User: The target is a DUF5655 domain-containing protein from the Terrabacteria group.

Target sequence: MTWTCPHCARRFGRRNQSHECAPALTVEEYFSTGPAFERPIFEVVREHLESLGPVVVEPVQVGVFFKRSRMFAELRPRTRWVVLSFVVPGVVSSDRVTRRMAVSSNRTYHLTRLRSPSDVDEEVRSWLTEAYLSSPV

Starting nanobody, numbered sequentially along the chain: ELQLVESGGGLVQAGGSLTVSCAASGFTLSYANMGWSRQAPGKERELVAYIKTSGSTIYEDTVKGRFTISRDNAKNTLYLQMNSLKPEDTAMYYCAREERTGPGYFYWGQGTQVTVSG

The two are predicted to dock like this:
């Protein structure tokens, strides 16, 4: 079951789901501000995710969401790095994961820091692939 | 020279089973994250099954429980066992190797056609 908000055109799993109902940003509008190092990291992440299949890229004021029916990954810039959040069913034990937050019995958020496009390496790409595949359509 | 050669596609009745194979050459299959992507007419290519170098497997929701990805390292061959096939599984099936460097593309073979009737 999906619902499309009549005001912002965003899609959700529940009718009348509470959300930030603000006008959509384009990628160009989002990157017209913020730290210069952010966009190269975003492009490598986006290119990988788009190679996997359909994905919604949704810039918001604080970062960029990557969604199927719901968000499975997010990029948020900080002063000296970009925080990648991703959702997988299991626990990733890598030392690169700075925080883990279980949100349900089969969904755990993981945070990692990306300082440059080269940090989006085989390991990070594998996490993104798992997050994508395990996310509901 | 790196090559992925798919085979084993064909026509299958709904509810039937089929195994497609991918012979890999030019690299050791177990050292790469591998997968199967499919593309139906008028649709985008989508990854449906993924196997990590560790042997861990992950499936797209619409095939979970019906499809099994596996590999035979001695033959350097990747497999997709497809059970309980449905007409919506009709697609060209591609063996996919996840690129180890660069932006994270998949390298695909030429594909093998699977057609599910009924």

Reply: Every structure and outcome here is a computed prediction, not a measurement.

User: The backbone of Gly104, in the binder's CDR3, hydrogen-bonds to target His48. Predict the effect of G104K on complex formation.

Reply: Complex formation is predicted to be strongly disfavoured, with no reliable pose. A long, positive side chain may be unwelcome near target Arg125. The starting design remains the parent.

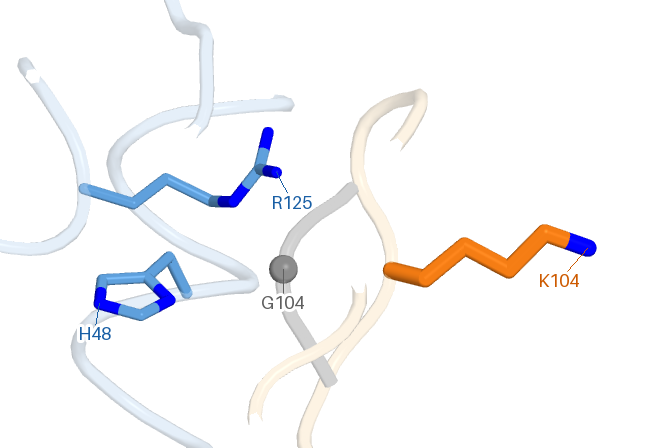
Close-up of G104K, with the old residue gray, the new one orange, and target His48 and Arg125 blue. The close-ups each come from a single predicted structure, whose polar contacts are dashed; the text follows the consensus of the predictions, so the two can differ.

User: Is binding gained or reduced with G104P, at that same glycine?

Reply: Gained, in the prediction. Pro104 makes no lasting contact, but binder Tyr105 now hydrogen-bonds to target Glu47 and rests against Glu47 and His48. Proline probably acts by reshaping the loop. This design becomes the parent.

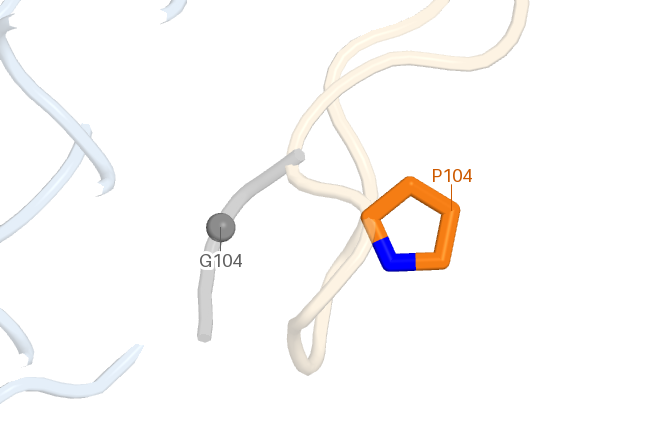
G104P, with the old binder laid onto the new pose and no target residue close enough to draw.

User: Binder Gly102, also in CDR3, grazes target Arg125. What would you expect from G102Y?

Reply: Expect much weaker binding. No convincing complex forms, perhaps because this part of the loop needs glycine's small size or flexibility.

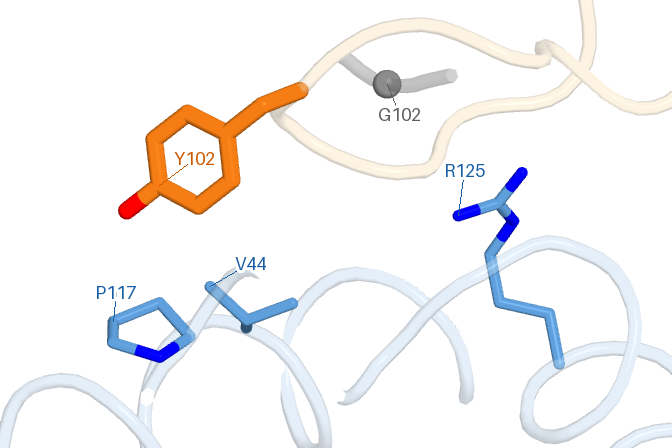
G102Y beside target Val44, Pro117 and Arg125.

User: Glu98 in CDR3 hydrogen-bonds to target Thr129. Up, down or flat: binding after E98Y?

Reply: Sharply down, as modelled, and the binder's placement becomes uncertain. A bulky, neutral ring probably cannot stand in for the carboxylate near target Thr129 and Arg125.

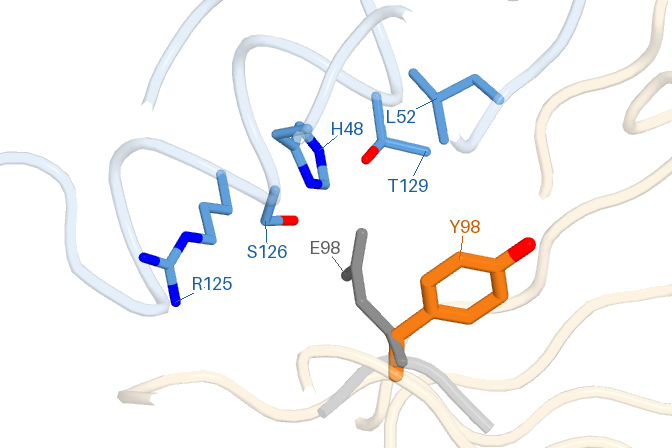
E98Y laid onto the parent's pose, with target His48, Leu52, Arg125 and Thr129.

User: Tyr105 in CDR3 hydrogen-bonds to target Glu47 and lies against Glu47, His48 and Arg125. Is the Y105G version a better binder than the parent?

Reply: Yes, it is predicted to be far better. Gly105 only brushes target His48 and Ser51, but its neighbours gain: binder Glu98 meets target His48, binder Pro104 meets target Val44, and the binder's Gly102 backbone bonds to target Arg125. Despite its contacts, the ring may have kept the loop from settling. The parent now carries G104P/Y105G.

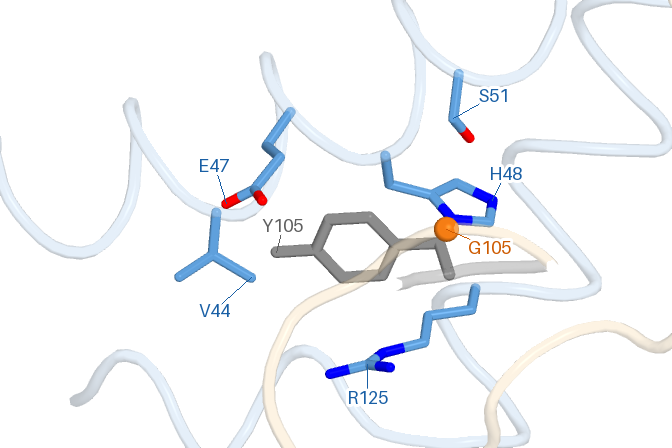
Y105G among target Val44, Glu47, His48, Ser51 and Arg125.

User: Tyr50 in CDR2 hydrogen-bonds to target Ser126 and presses against Thr129 and Leu133. True or false: Y50F would boost affinity.

Reply: False; predicted affinity falls steeply. Of those partners, Phe50 keeps only Thr129. Binder Glu98 loses target His48 and Thr129, and binder Glu99 loses its backbone bond to target Arg125. New contacts from binder Asn33 to target Glu122 and binder Leu47 to target Leu52 do not compensate. The hydroxyl seems to help seat the wider interface.

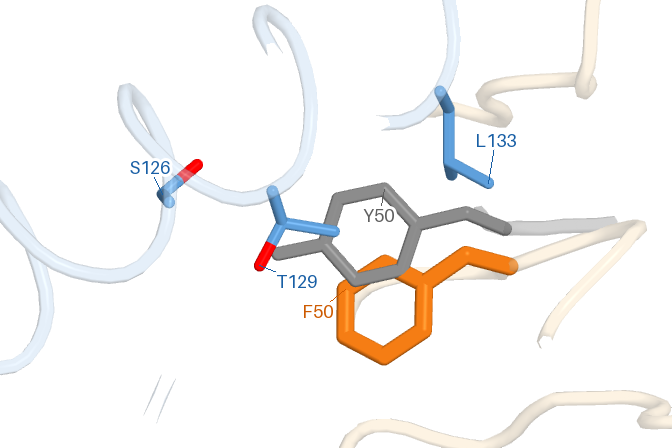
Y50F facing target Ser126, Thr129 and Leu133.

User: Tyr31 in CDR1 has no stable contact with the target. Predict the effect of Y31N on complex formation.

Reply: It is predicted to leave complex formation about the same. Asn31 makes no stable contact either, which probably explains the tolerance. The parent keeps tyrosine.

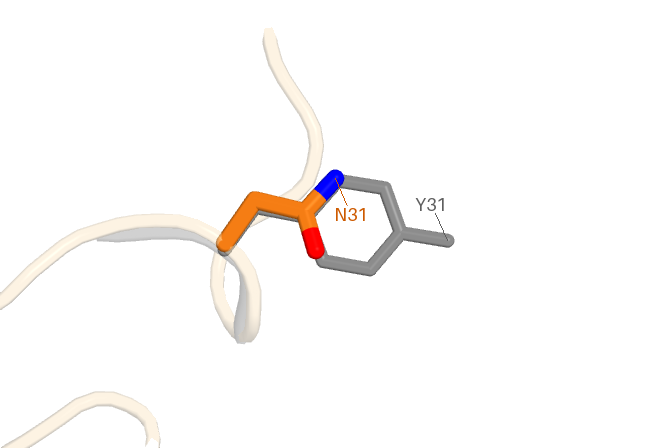
Y31N, with no target residue near enough to draw.

User: The binder's Gly102 backbone now hydrogen-bonds to target Arg125. Is binding gained or reduced with G102Q?

Reply: Reduced, by the prediction. Gln102 hydrogen-bonds to target Arg125 and the Pro117 backbone, and binder Thr101 and Pro104 also pick up Arg125, so the contacts don't explain the loss. Together with G102Y, it suggests the loop prefers glycine here.

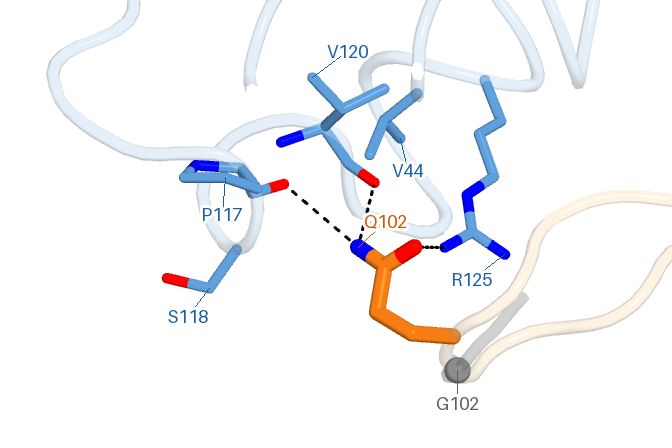
G102Q near target Val44, Pro117, Val120 and Arg125.

User: Asn33 in CDR1 lightly touches target Glu122 and Ser126. What would you expect from N33T?

Reply: Expect far weaker binding, with no dependable pose. Such light contacts hardly account for that, though threonine's branch close to the backbone may fit poorly here.

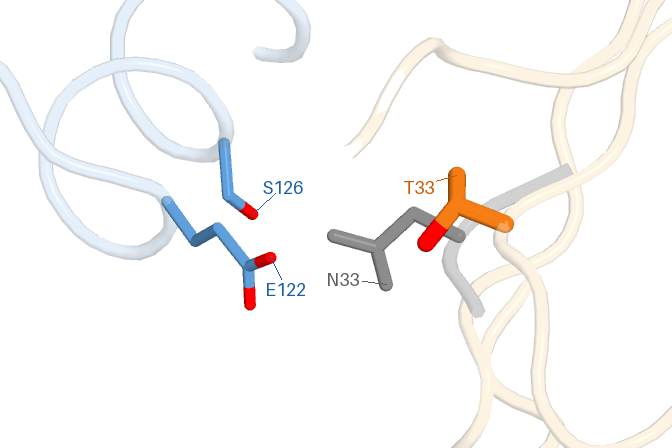
N33T beside target Glu122 and Ser126.

User: Ile58 in CDR2 rests on target Glu130 and Leu133. Up, down or flat after I58H?

Reply: Predicted binding is flat. His58 keeps Glu130 but not Leu133, and binder Tyr50 loses its bond to target Ser126, while binder Leu47 gains target Leu52. These shifts may balance out, and that Tyr50 bond alone seems unlikely to explain Y50F. The parent keeps isoleucine.

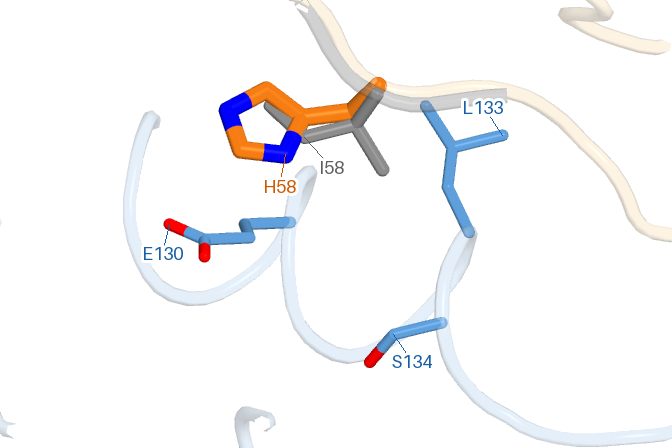
I58H against target Glu130, Leu133 and Ser134.

User: Lys52 in CDR2 forms a salt bridge with target Glu130. True or false: K52L would boost affinity.

Reply: False; computed affinity drops a long way, and no clear pose emerges. Leucine cannot pair with the target's carboxylate, so that charge pair is probably an anchor.

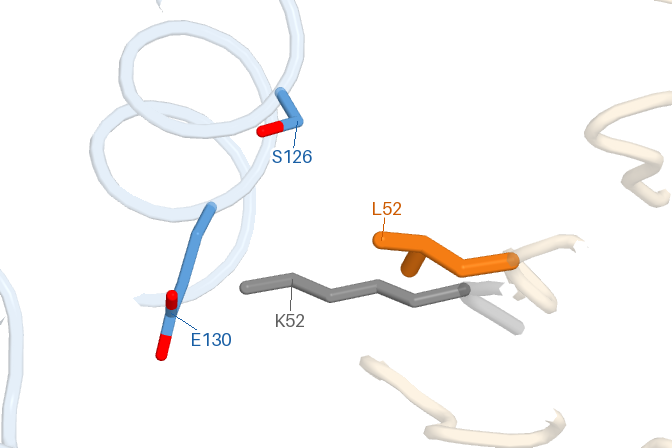
K52L with target Ser126 and Glu130.

User: Tyr59 in CDR2 just reaches target Leu133. Is the Y59P version a better binder than the parent?

Reply: No, it is predicted to be poorer. Pro59 holds no target contact, binder Tyr50 loses target Ser126, and binder Leu47 gains target Leu52. Those two shifts also accompany the neutral I58H, so a likelier cause is proline distorting the strand between binder Ile58 and Glu60.

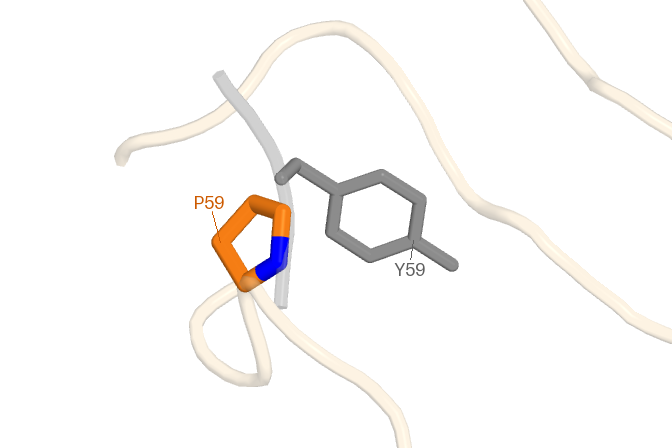
Y59P, with no target residue within drawing distance.

User: Ala32 in CDR1 has no lasting target contact, while Pro104 in CDR3 sits against target Val44, Glu47 and His48. Predict the effect of A32Y/P104G on complex formation.

Reply: Complex formation is predicted to be favoured. Tyr32 makes no lasting contact, and Gly104 only skims proline's former partners and target Arg125. However, binder Leu47 gains target Leu52, and target Arg125 gains packing from binder Glu98 and a backbone bond from binder Thr101. Tyr32 might support the loops, or glycine might let CDR3 relax, but neither mutation can be credited alone. Both pass into the new parent.

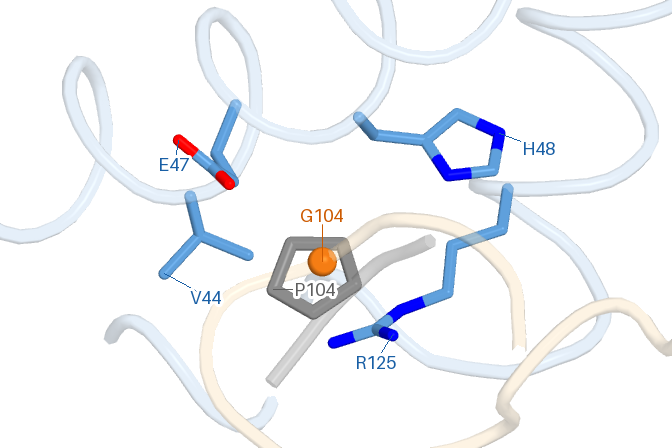
P104G beside target Val44, Glu47, His48 and Arg125.

User: Binder Gly104 now skims target Val44, Glu47, His48 and Arg125. Is binding gained or reduced with G104V?

Reply: Neither; predicted binding is about unchanged. The Val104 backbone bonds to target Arg125, binder Arg100 and target Glu122 bond backbone to backbone, and binder Phe106 meets target His48, which loses a bond to the binder's Gly105 backbone. The loop seems able to rearrange around a compact, neutral residue here. The parent keeps glycine.

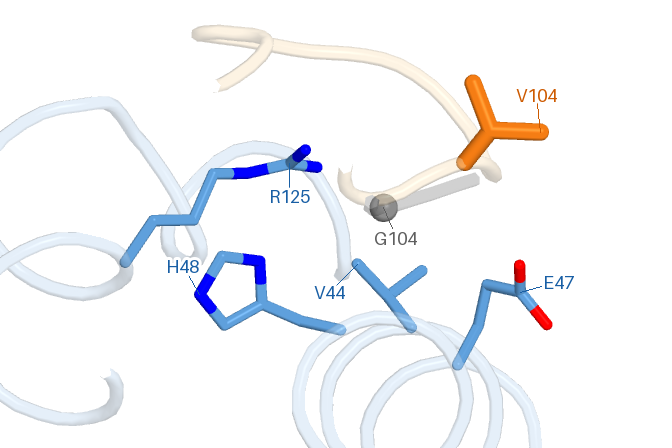
G104V among target Val44, Glu47, His48 and Arg125.

User: Binder Tyr31 now grazes target Glu122, while Arg100 in CDR3 lies against that glutamate and forms a salt bridge with it. What would you expect from Y31N/R100N?

Reply: Expect roughly unchanged binding. Asn31 still grazes Glu122, and Asn100 still lies against it without the salt bridge, which suggests that this charge pair is dispensable. Neither mutation is carried forward.

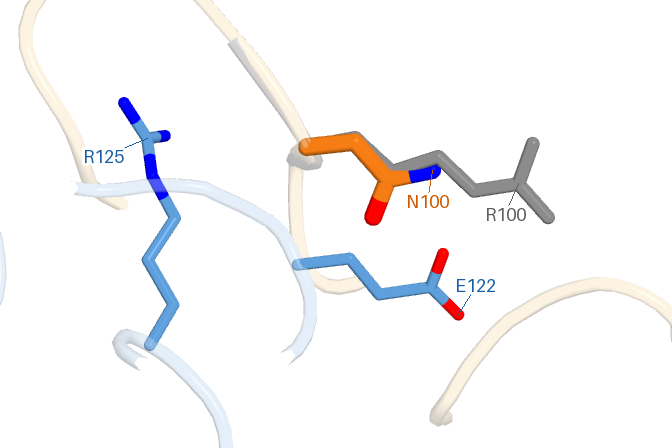
R100N with target Glu122 and Arg125.

User: Binder Tyr50 bonds to target Ser126 and covers Thr129 and Leu133, while binder Ile58 covers target Glu130 and Leu133. Up, down or flat after Y50S/I58N?

Reply: Far down, in the prediction, with no trustworthy pose. Two small polar residues probably leave target Leu133 poorly covered. The earlier Y50F and I58H designs hint that position 50 is the more sensitive, but this pair does not separate the effects.

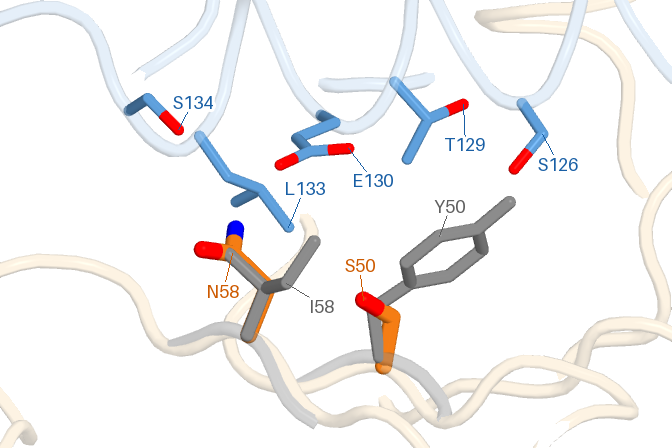
Y50S/I58N laid onto the parent's pose, with target Ser126, Thr129, Glu130 and Leu133.

User: Binder Arg100 packs and pairs with target Glu122, and the neighbouring Thr101 backbone bonds to target Arg125. Is the R100Y/T101G version a better binder than the parent?

Reply: No, it is predicted to be much poorer. Tyr100 rests on Glu122 and bonds to Arg125 through its backbone, while Gly101 scarcely reaches Arg125. Binder Glu44 loses target Pro54, and binder Gly105 loses its bond to target His48. Since Asn100 is tolerated, the ring's bulk or a looser loop is a likelier cause than the missing salt bridge, though either mutation could be responsible.

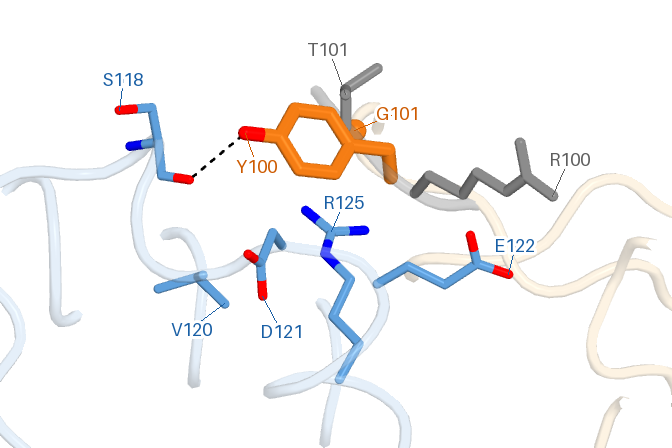
R100Y/T101G near target Val120, Asp121, Glu122 and Arg125.

User: Binder Glu98 now hydrogen-bonds to target His48 and Thr129 and nestles against His48 and Arg125. True or false: E98R would boost affinity.

Reply: False; predicted affinity goes far down, and the binder finds no settled pose. Arginine would bring a positive charge close to target Arg125. As with E98Y, the site appears to need glutamate's size and charge.

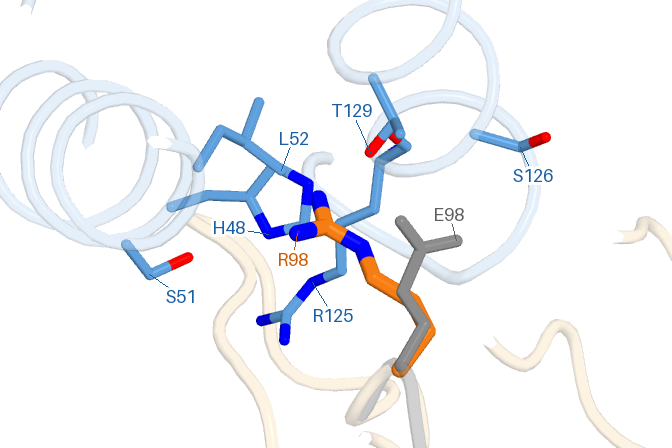
E98R laid onto the parent's pose, with target His48, Leu52, Arg125 and Thr129.

User: Which design ranks best overall?

Reply: The A32Y/Y105G design, in which position 104 is back to glycine. It is predicted to bind far better than the start, with a confidently modelled interface.

Its sequence: ELQLVESGGGLVQAGGSLTVSCAASGFTLSYYNMGWSRQAPGKERELVAYIKTSGSTIYEDTVKGRFTISRDNAKNTLYLQMNSLKPEDTAMYYCAREERTGPGGFYWGQGTQVTVSG

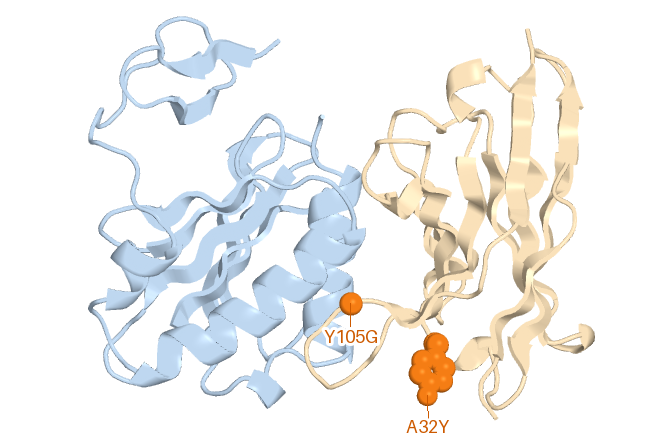
The whole final complex, with the target pale blue, the binder pale orange, and side chains that differ from the start as orange spheres.

User: What does this target want from a binder?

Reply: The predictions favour three binder side chains along the target helix running from Glu122 to Ser134: tyrosine at 50, hydroxyl included, against Ser126, Thr129 and Leu133; a positive lysine at 52 opposite Glu130; and glutamate at 98, bridging Thr129 to His48 on another target helix. They also favour keeping binder Asn33, despite its light contacts.

In CDR3, they favour glycine at 102 and 105, where the backbone bonds to target Arg125 and His48. Other modelled contacts are untested by mutation: binder Leu47 and Phe106 on target Leu52, binder Glu60 paired with target Arg68, and binder Glu44 and Trp108 on target Pro54 and Ser51, respectively.

There is some latitude in the binder, with asparagine tolerated at 31 and 100, histidine at 58, and proline or valine at 104 in the parents tried. The predictions argue against lysine at 104, proline at 59, larger residues at 98, 102 or 105, and the pairs Y50S/I58N and R100Y/T101G.